# Point mutations in a two-helix contact with 4a-hydroxytetrahydrobiopterin dehydratase

The target is 4a-hydroxytetrahydrobiopterin dehydratase from Rhodotorula, and the chain used may be one domain of it.

Target sequence: MLAHVLSRQHGARVLSSVTQRMSSTSNAALRRQLASPESLEGLQQKGWIVASGPGEGTQKLTRDYKFPNFIEAWGFMSRVAIWAEKLNHHPEWSNVYNRVSIALTTHDEGNRLTALDVKMADRIEQLAGEQAS

Starting binder, the first reference: MSESARKIYEAVKAIFEDFEEAMEDMEDEEEYKRREKRFMRAALDNLISALRSENPEISALLSENRDELLEAENPKEALEKLKKLLEKV

Every structure and outcome below was computed by a structure prediction model; none has been tested at the bench.

## Trial 1: D18A

Consider D18A. Relative to the reference, the predicted affinity of this binder for the target was lowered, by a wide margin. Asp18, on the binder's first helix, had paired its negative charge with the target's Arg79 and hydrogen-bonded to the target's Trp83. Alanine can do neither, which probably explains the drop. The model no longer placed the binder with confidence, so no replacement contacts can be read. The reference stayed as it was.

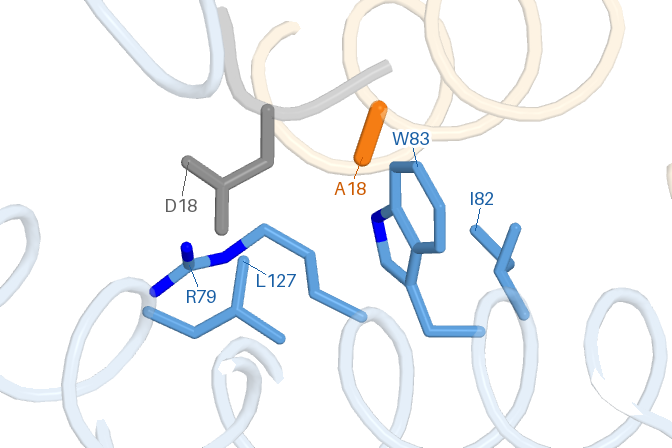
Close-up of D18A, with the old side chain in gray, the new one in orange and the target's Arg79, Ile82, Trp83 and Leu127 in blue. Throughout, dashed lines are the polar contacts of just the one model drawn; a bond that most other predictions lack is treated as absent in the text.

## Trial 2: A22M

The A22M variant was scored against the reference, and its predicted binding was judged far worse. Ala22, near the end of the first helix, had sat against the target's Trp83 and Lys86, with its backbone hydrogen-bonded to Lys86. Met22 touched Ile82 and Lys86 instead, and the binder shifted. Two salt bridges disappeared: Glu21 with Arg123, and Asp25 with Lys86. The longer side chain was probably too big for this close contact. Ala22 was kept.

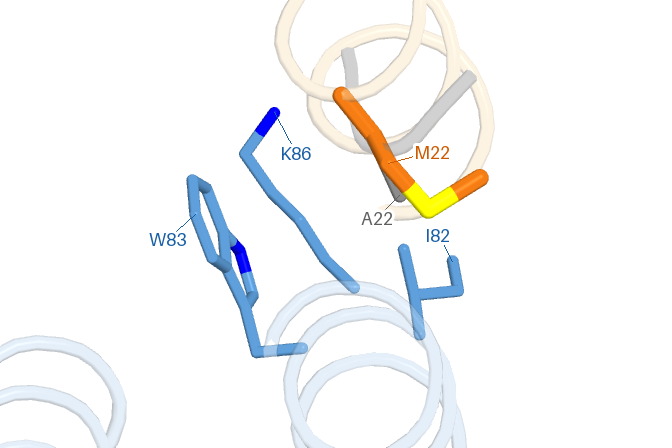
Close-up of A22M beside the target's Ile82, Trp83 and Lys86.

## Trial 3: A50F

For A50F, predicted binding to the target was much lower. Ala50, on the binder's second helix, had fitted against the target's Phe70 and Trp74. Phe50 still met Phe70 but lost Trp74, the binder moved, and the hydrogen bond from the binder's Asn46 to Trp74 went too. An aromatic ring would normally suit aromatic neighbors, so the likely trouble was size. The mutation was dropped.

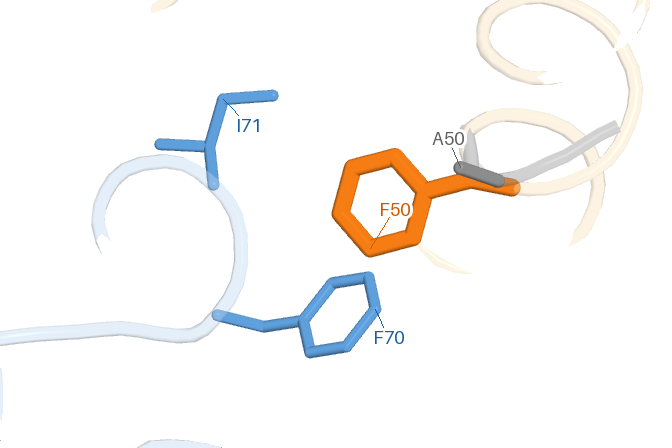
Close-up of A50F near the target's Phe70 and Ile71, with the old binder laid onto the new pose.

## Trial 4: A11G

According to the prediction, the A11G variant bound the target far worse than the reference. Ala11, on the first helix, had only grazed the target's Trp74 and Gly75, so little direct contact was at stake. Glycine makes a helix more flexible, which may have mattered more than the missing methyl group. The model gave no placement it trusted, so the new contacts are unknown. Ala11 remained.

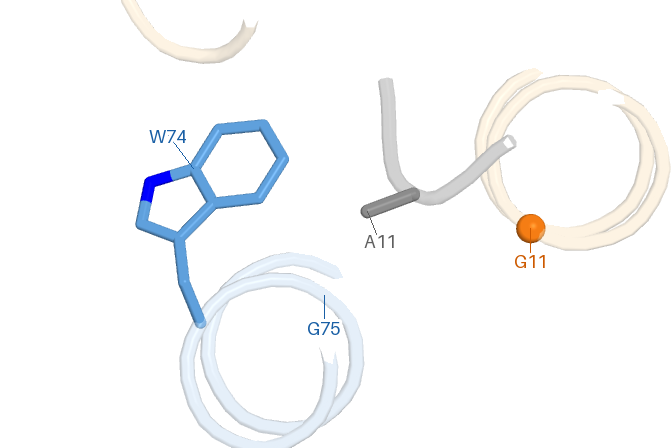
Close-up of A11G beside the target's Trp74 and Gly75.

## Trial 5: I15V

Consider I15V. Relative to the reference, the predicted affinity was strongly lowered. Ile15, in the middle of the first helix, had rested on the target's Trp74 and Ser78. Val15 touched the same two residues, and the binder's Val12 even gained contact with Trp74, but the whole binder shifted. Valine is one carbon smaller, so it may have filled the space less well; the contact list alone doesn't account for so large a loss. Ile15 was retained.

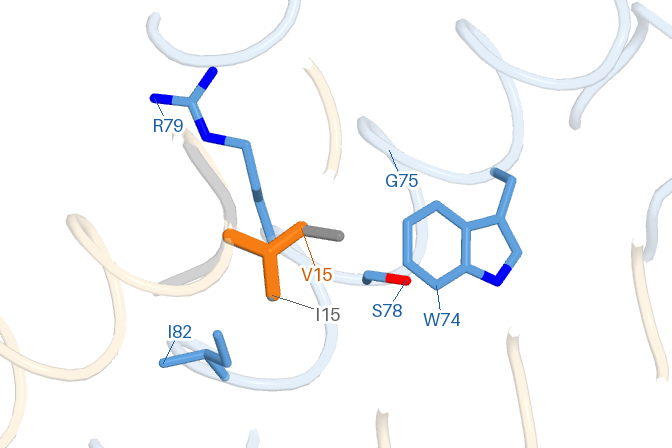
Close-up of I15V near the target's Trp74, Gly75, Ser78, Arg79 and Ile82, with the old binder laid onto the new pose.

## Trial 6: K7L

The K7L variant was scored against the reference, and its predicted binding was judged better. Lys7, early in the first helix, had formed a salt bridge with the target's Glu72. Leu7 gave up that charge pairing and lay against Ile71 and Glu72, with some shift of the binder. The gain probably came from setting a hydrophobic side chain against Ile71. K7L was carried forward into the new reference.

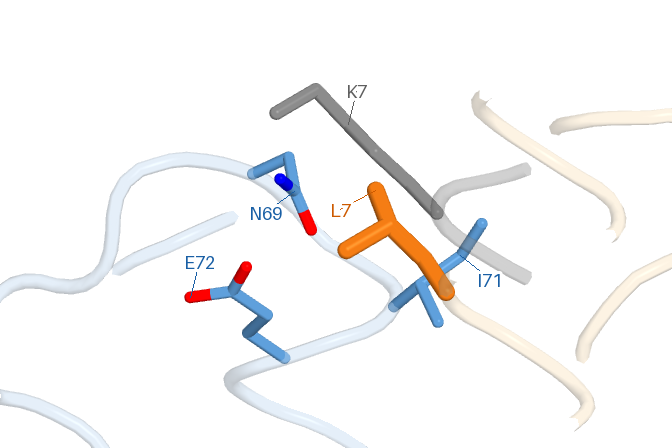
Close-up of K7L beside the target's Asn69, Ile71 and Glu72.

## Trial 7: A11F

For A11F, predicted binding to the target was far lower. This returned to Ala11, which brushed the target's Trp74 and Gly75, and put a large aromatic ring there. The model could not settle on a trustworthy placement, so any contacts made by Phe11 are unknown. The likeliest reason is bulk: a side chain that only skims the target suggests little spare room between the two surfaces. The reference kept Ala11.

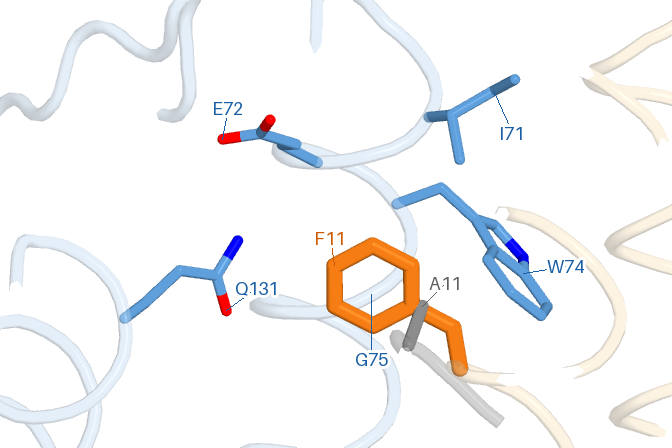
Close-up of A11F near the target's Ile71, Glu72, Trp74, Gly75 and Gln131.

## Trial 8: I15M

According to the prediction, the I15M variant bound the target far worse than the reference. Ile15 had touched the target's Trp74 and Ser78; Met15 kept both and added Ile82, while the binder's Ala11 came into contact with Trp74. Despite these additions, the binder shifted and the prediction fell. Methionine is longer and more flexible than isoleucine, so it may have fitted this spot poorly. Ile15 stayed.

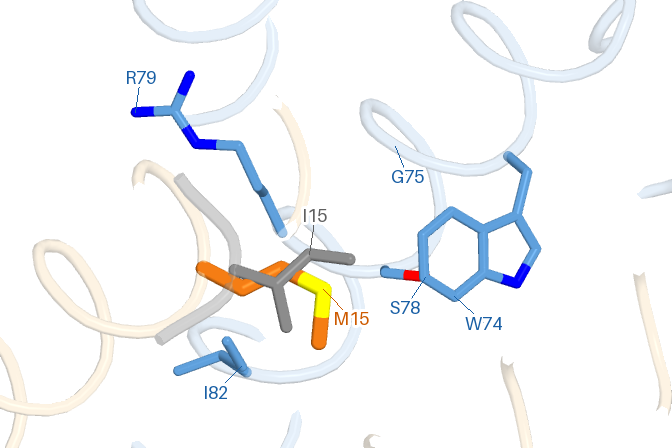
Close-up of I15M beside the target's Trp74, Gly75, Ser78, Arg79 and Ile82.

## Trial 9: E20Y

Consider E20Y. Relative to the reference, the predicted affinity was lowered. Glu20 lies on the first helix but had no lasting contact with the target, and Tyr20 found none either. The binder did shift. The mutation swapped a negative charge for a large aromatic ring, but the contacts don't show why that should cost binding. Glu20 was kept.

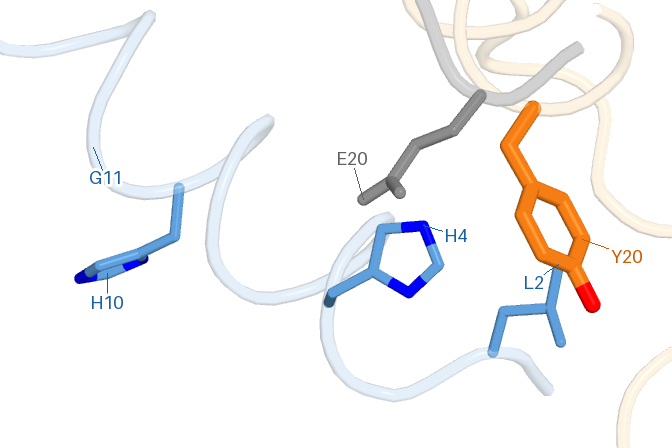
Close-up of E20Y, drawn with the target's Leu2, His4, His10 and Gly11.

## Trial 10: L7M

The L7M variant was scored against the reference, and its predicted binding was judged worse. Position 7 now held the leucine carried forward earlier, resting on the target's Ile71 and Glu72. Met7 is also hydrophobic and touched the same two residues, so the contacts don't separate the two. The difference may lie in shape, since methionine is unbranched and more flexible. Leu7 held its place.

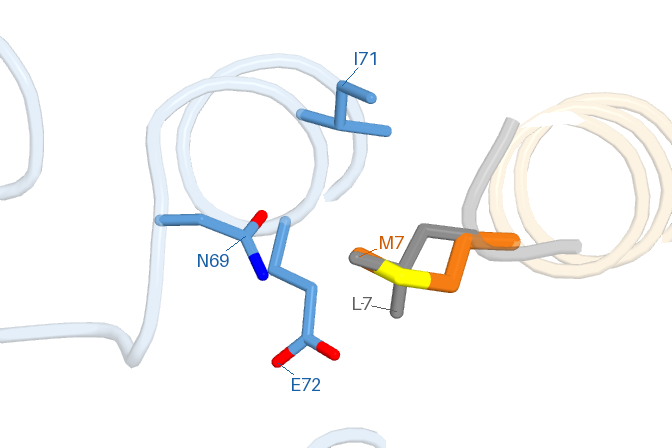
Close-up of L7M beside the target's Asn69, Ile71 and Glu72.

## Trial 11: A50L

For A50L, predicted binding to the target was much lower. Ala50 had met the target's Phe70 and Trp74 from the second helix. Leu50 kept Trp74 but lost Phe70, and the binder shifted. The binder's Asn46 lost both its hydrogen bond to Trp74 and its packing there, although Ala11 gained contact with the same tryptophan. As with phenylalanine, the extra size is the probable problem. Ala50 was retained.

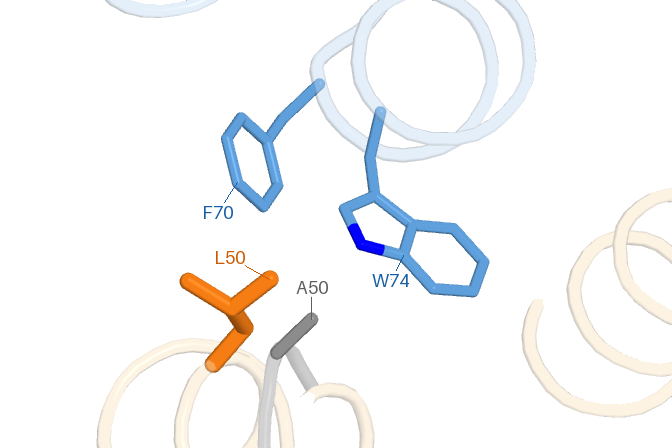
Close-up of A50L near the target's Phe70 and Trp74.

## Trial 12: D18M

According to the prediction, the D18M variant bound the target far worse than the reference. Asp18 had lain against the target's Arg79 and Trp83, with a salt bridge to the first and a hydrogen bond to the second. Methionine offers bulk but no charge, so it could not replace the pairing with Arg79, the likely reason for the fall. The binder's placement was again too uncertain to read new contacts. Asp18 remained.

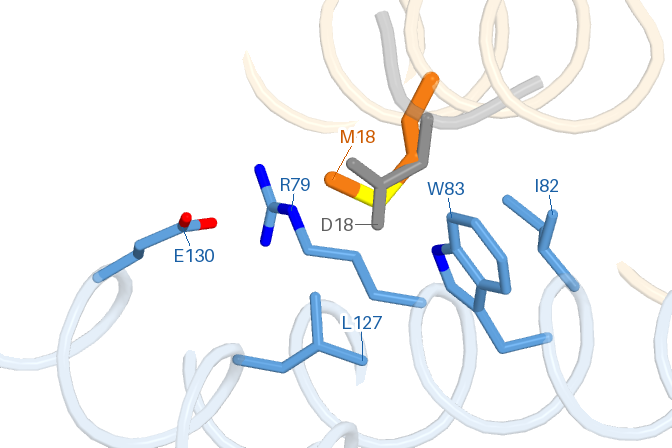
Close-up of D18M beside the target's Arg79, Ile82, Trp83, Leu127 and Glu130.

## Trial 13: A14Q

Consider A14Q. Relative to the reference, the predicted affinity was raised. Ala14, on the first helix, had touched the target's Arg79, and Gln14 did the same with a longer, polar side chain. Elsewhere, the binder's Asn46 lost its packing against Trp74. Glutamine can probably cover more of Arg79 than alanine can, without placing a positive charge beside it. A14Q joined K7L in the new reference.

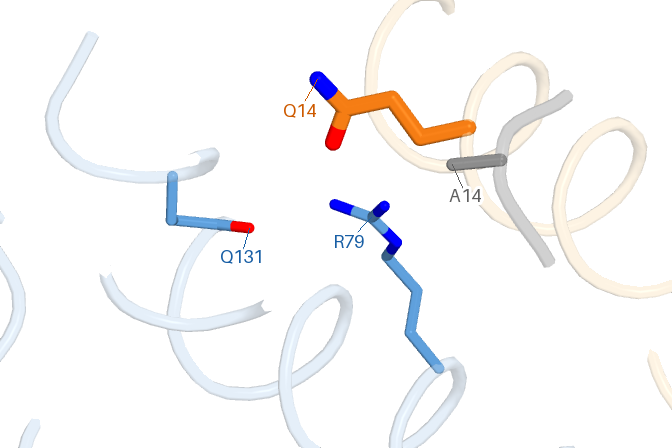
Close-up of A14Q near the target's Arg79 and Gln131.

## Trial 14: L7Q

The L7Q variant was scored against the reference, and its predicted binding was judged worse. Leu7 had packed against the target's Ile71 and Glu72. Gln7 left both and formed a hydrogen bond with Asn69 instead. The new bond apparently didn't make up for the lost hydrophobic contact with Ile71. Leu7 was kept.

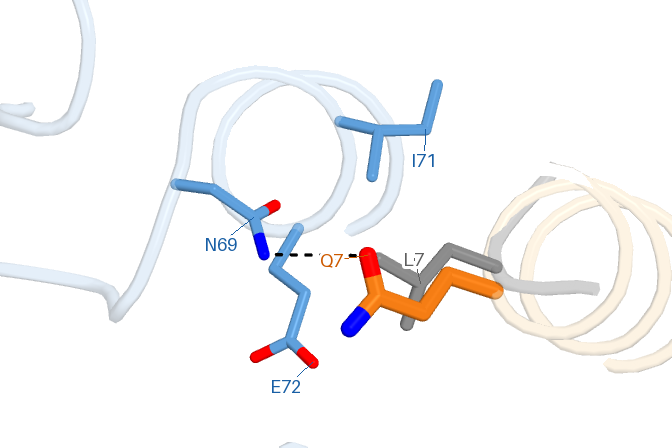
Close-up of L7Q beside the target's Asn69, Ile71 and Glu72.

## Trial 15: E54R

For E54R, predicted binding to the target was steady. Glu54, toward the end of the second helix, had rested on the target's Phe70. Arg54 kept that contact and reached Tyr97 as well, yet reversing the charge and adding a neighbor made no real difference. This spot may lie too near the edge to matter much. The reference kept Glu54.

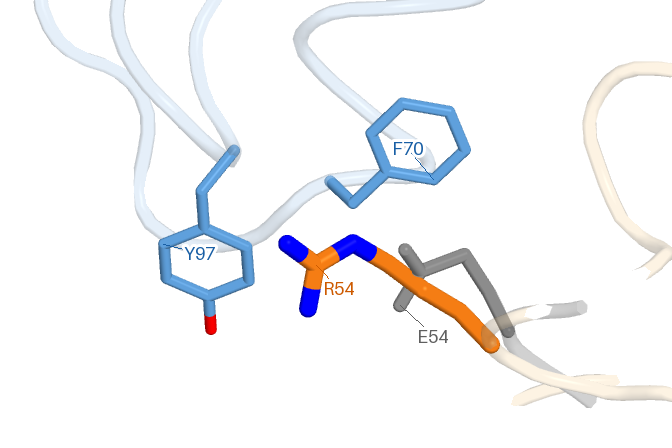
Close-up of E54R near the target's Phe70 and Tyr97.

## Trial 16: M23F

According to the prediction, the M23F variant bound the target better than the reference. Met23, at the end of the first helix, had no lasting contact with the target; Phe23 lay against Glu85 and Lys86. The binder's Phe19 also gained Ile82, and its Phe39 gained Ser78 and Ala81, while Ala50 lost Trp74 and Glu54 lost Phe70. The broad aromatic ring probably helped by covering surface that methionine had left bare. M23F was carried forward.

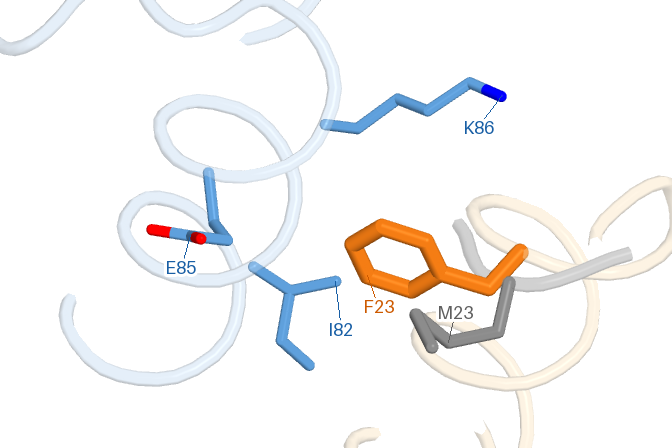
Close-up of M23F beside the target's Ile82, Glu85 and Lys86.

## Trial 17: I15V on the updated reference

Consider I15V once more, now alongside K7L, A14Q and M23F. Relative to the reference, the predicted affinity was lowered. Ile15 had touched the target's Trp74 and Ser78; Val15 kept only Ser78. Phe19 lost Ile82, Phe23 lost Glu85 and Phe39 lost Ser78, though Glu54 regained Phe70. The smaller side chain probably gave up useful contact with Trp74. Ile15 stayed.

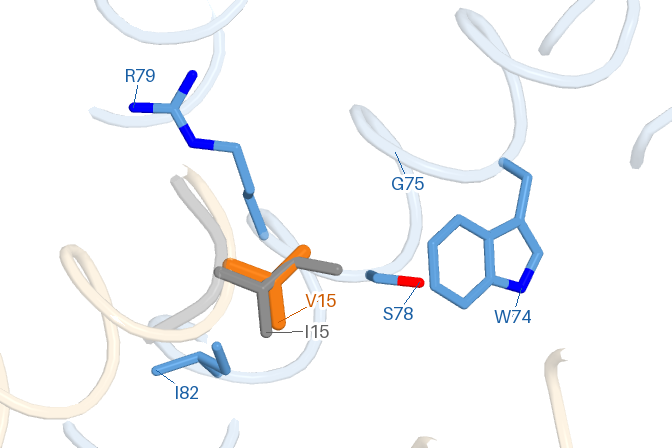
Close-up of I15V in the updated binder, near the target's Trp74, Gly75, Ser78, Arg79 and Ile82.

## Trial 18: E54D

The E54D variant was scored against the reference, and its predicted binding was judged equivalent. In this reference Glu54 only skimmed the target's Tyr97, and Asp54, one carbon shorter with the same charge, did likewise. With so little contact before or after, a flat result is unsurprising. Glu54 was kept.

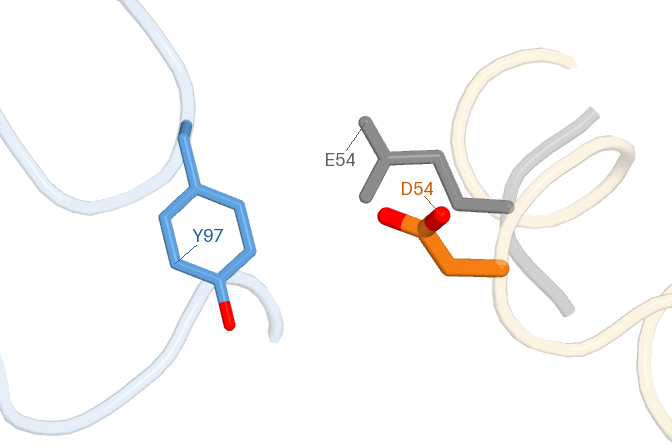
Close-up of E54D beside the target's Tyr97.

## Trial 19: L51M

For L51M, predicted binding to the target was steady. Leu51, on the second helix, had just brushed the target's Ile71. Met51 packed against both Phe70 and Ile71, but the added contact brought no clear benefit. Both side chains are hydrophobic, which may be all this position asks. Leu51 remained.

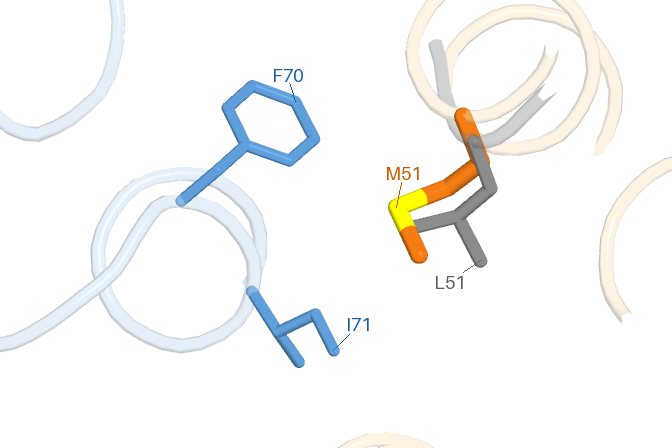
Close-up of L51M near the target's Phe70 and Ile71.

## The best design

The overall best was the starting binder with K7L + A14Q + M23F, predicted to bind far better than the start.

Final binder: MSESARLIYEAVKQIFEDFEEAFEDMEDEEEYKRREKRFMRAALDNLISALRSENPEISALLSENRDELLEAENPKEALEKLKKLLEKV

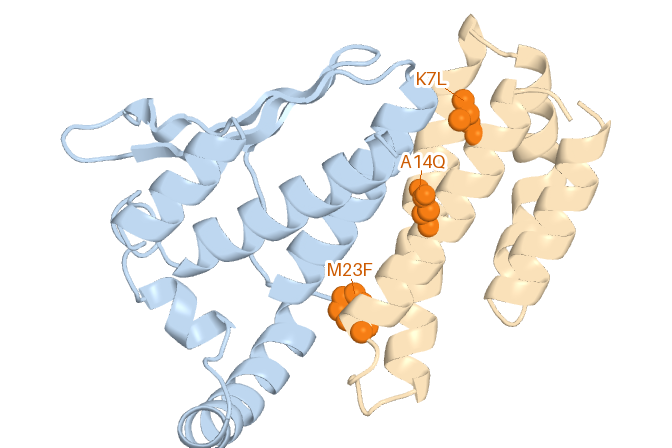
The whole final complex, target in pale blue and binder in pale orange, with the side chains changed by K7L, A14Q and M23F as orange spheres.

## What this target wants from a binder

The predictions favor a first helix that runs along the target's helical surface from Ile71 to Lys86, with a second helix supporting it around Phe70, Trp74 and Ile82.

Position 18 calls for a negative charge facing Arg79: aspartate was far better than alanine or methionine. Position 15 favors isoleucine against Trp74 and Ser78, since valine and methionine both fell short. Position 7 favors leucine beside Ile71, ahead of lysine, methionine and glutamine. At position 14, glutamine along Arg79 was preferred to alanine, and at position 23, phenylalanine by Glu85 and Lys86 was preferred to methionine.

Where the helices run close to the target, small side chains did best. Alanine was favored at positions 11, 22 and 50, and every larger replacement tried there was predicted to be much worse. Glycine at 11 fared just as badly, so smaller is not automatically safer.

Positions 51 and 54 tolerated the changes tried, and look like places to adjust other properties. Position 20 is a caution: tyrosine there lowered the prediction without any target contact to explain it.

The predictions advise against removing the charge at 18 or forcing bulk into the tight alanine positions. They also warn against judging by contacts alone, since several mutations kept or added contacts and still scored no better, or worse.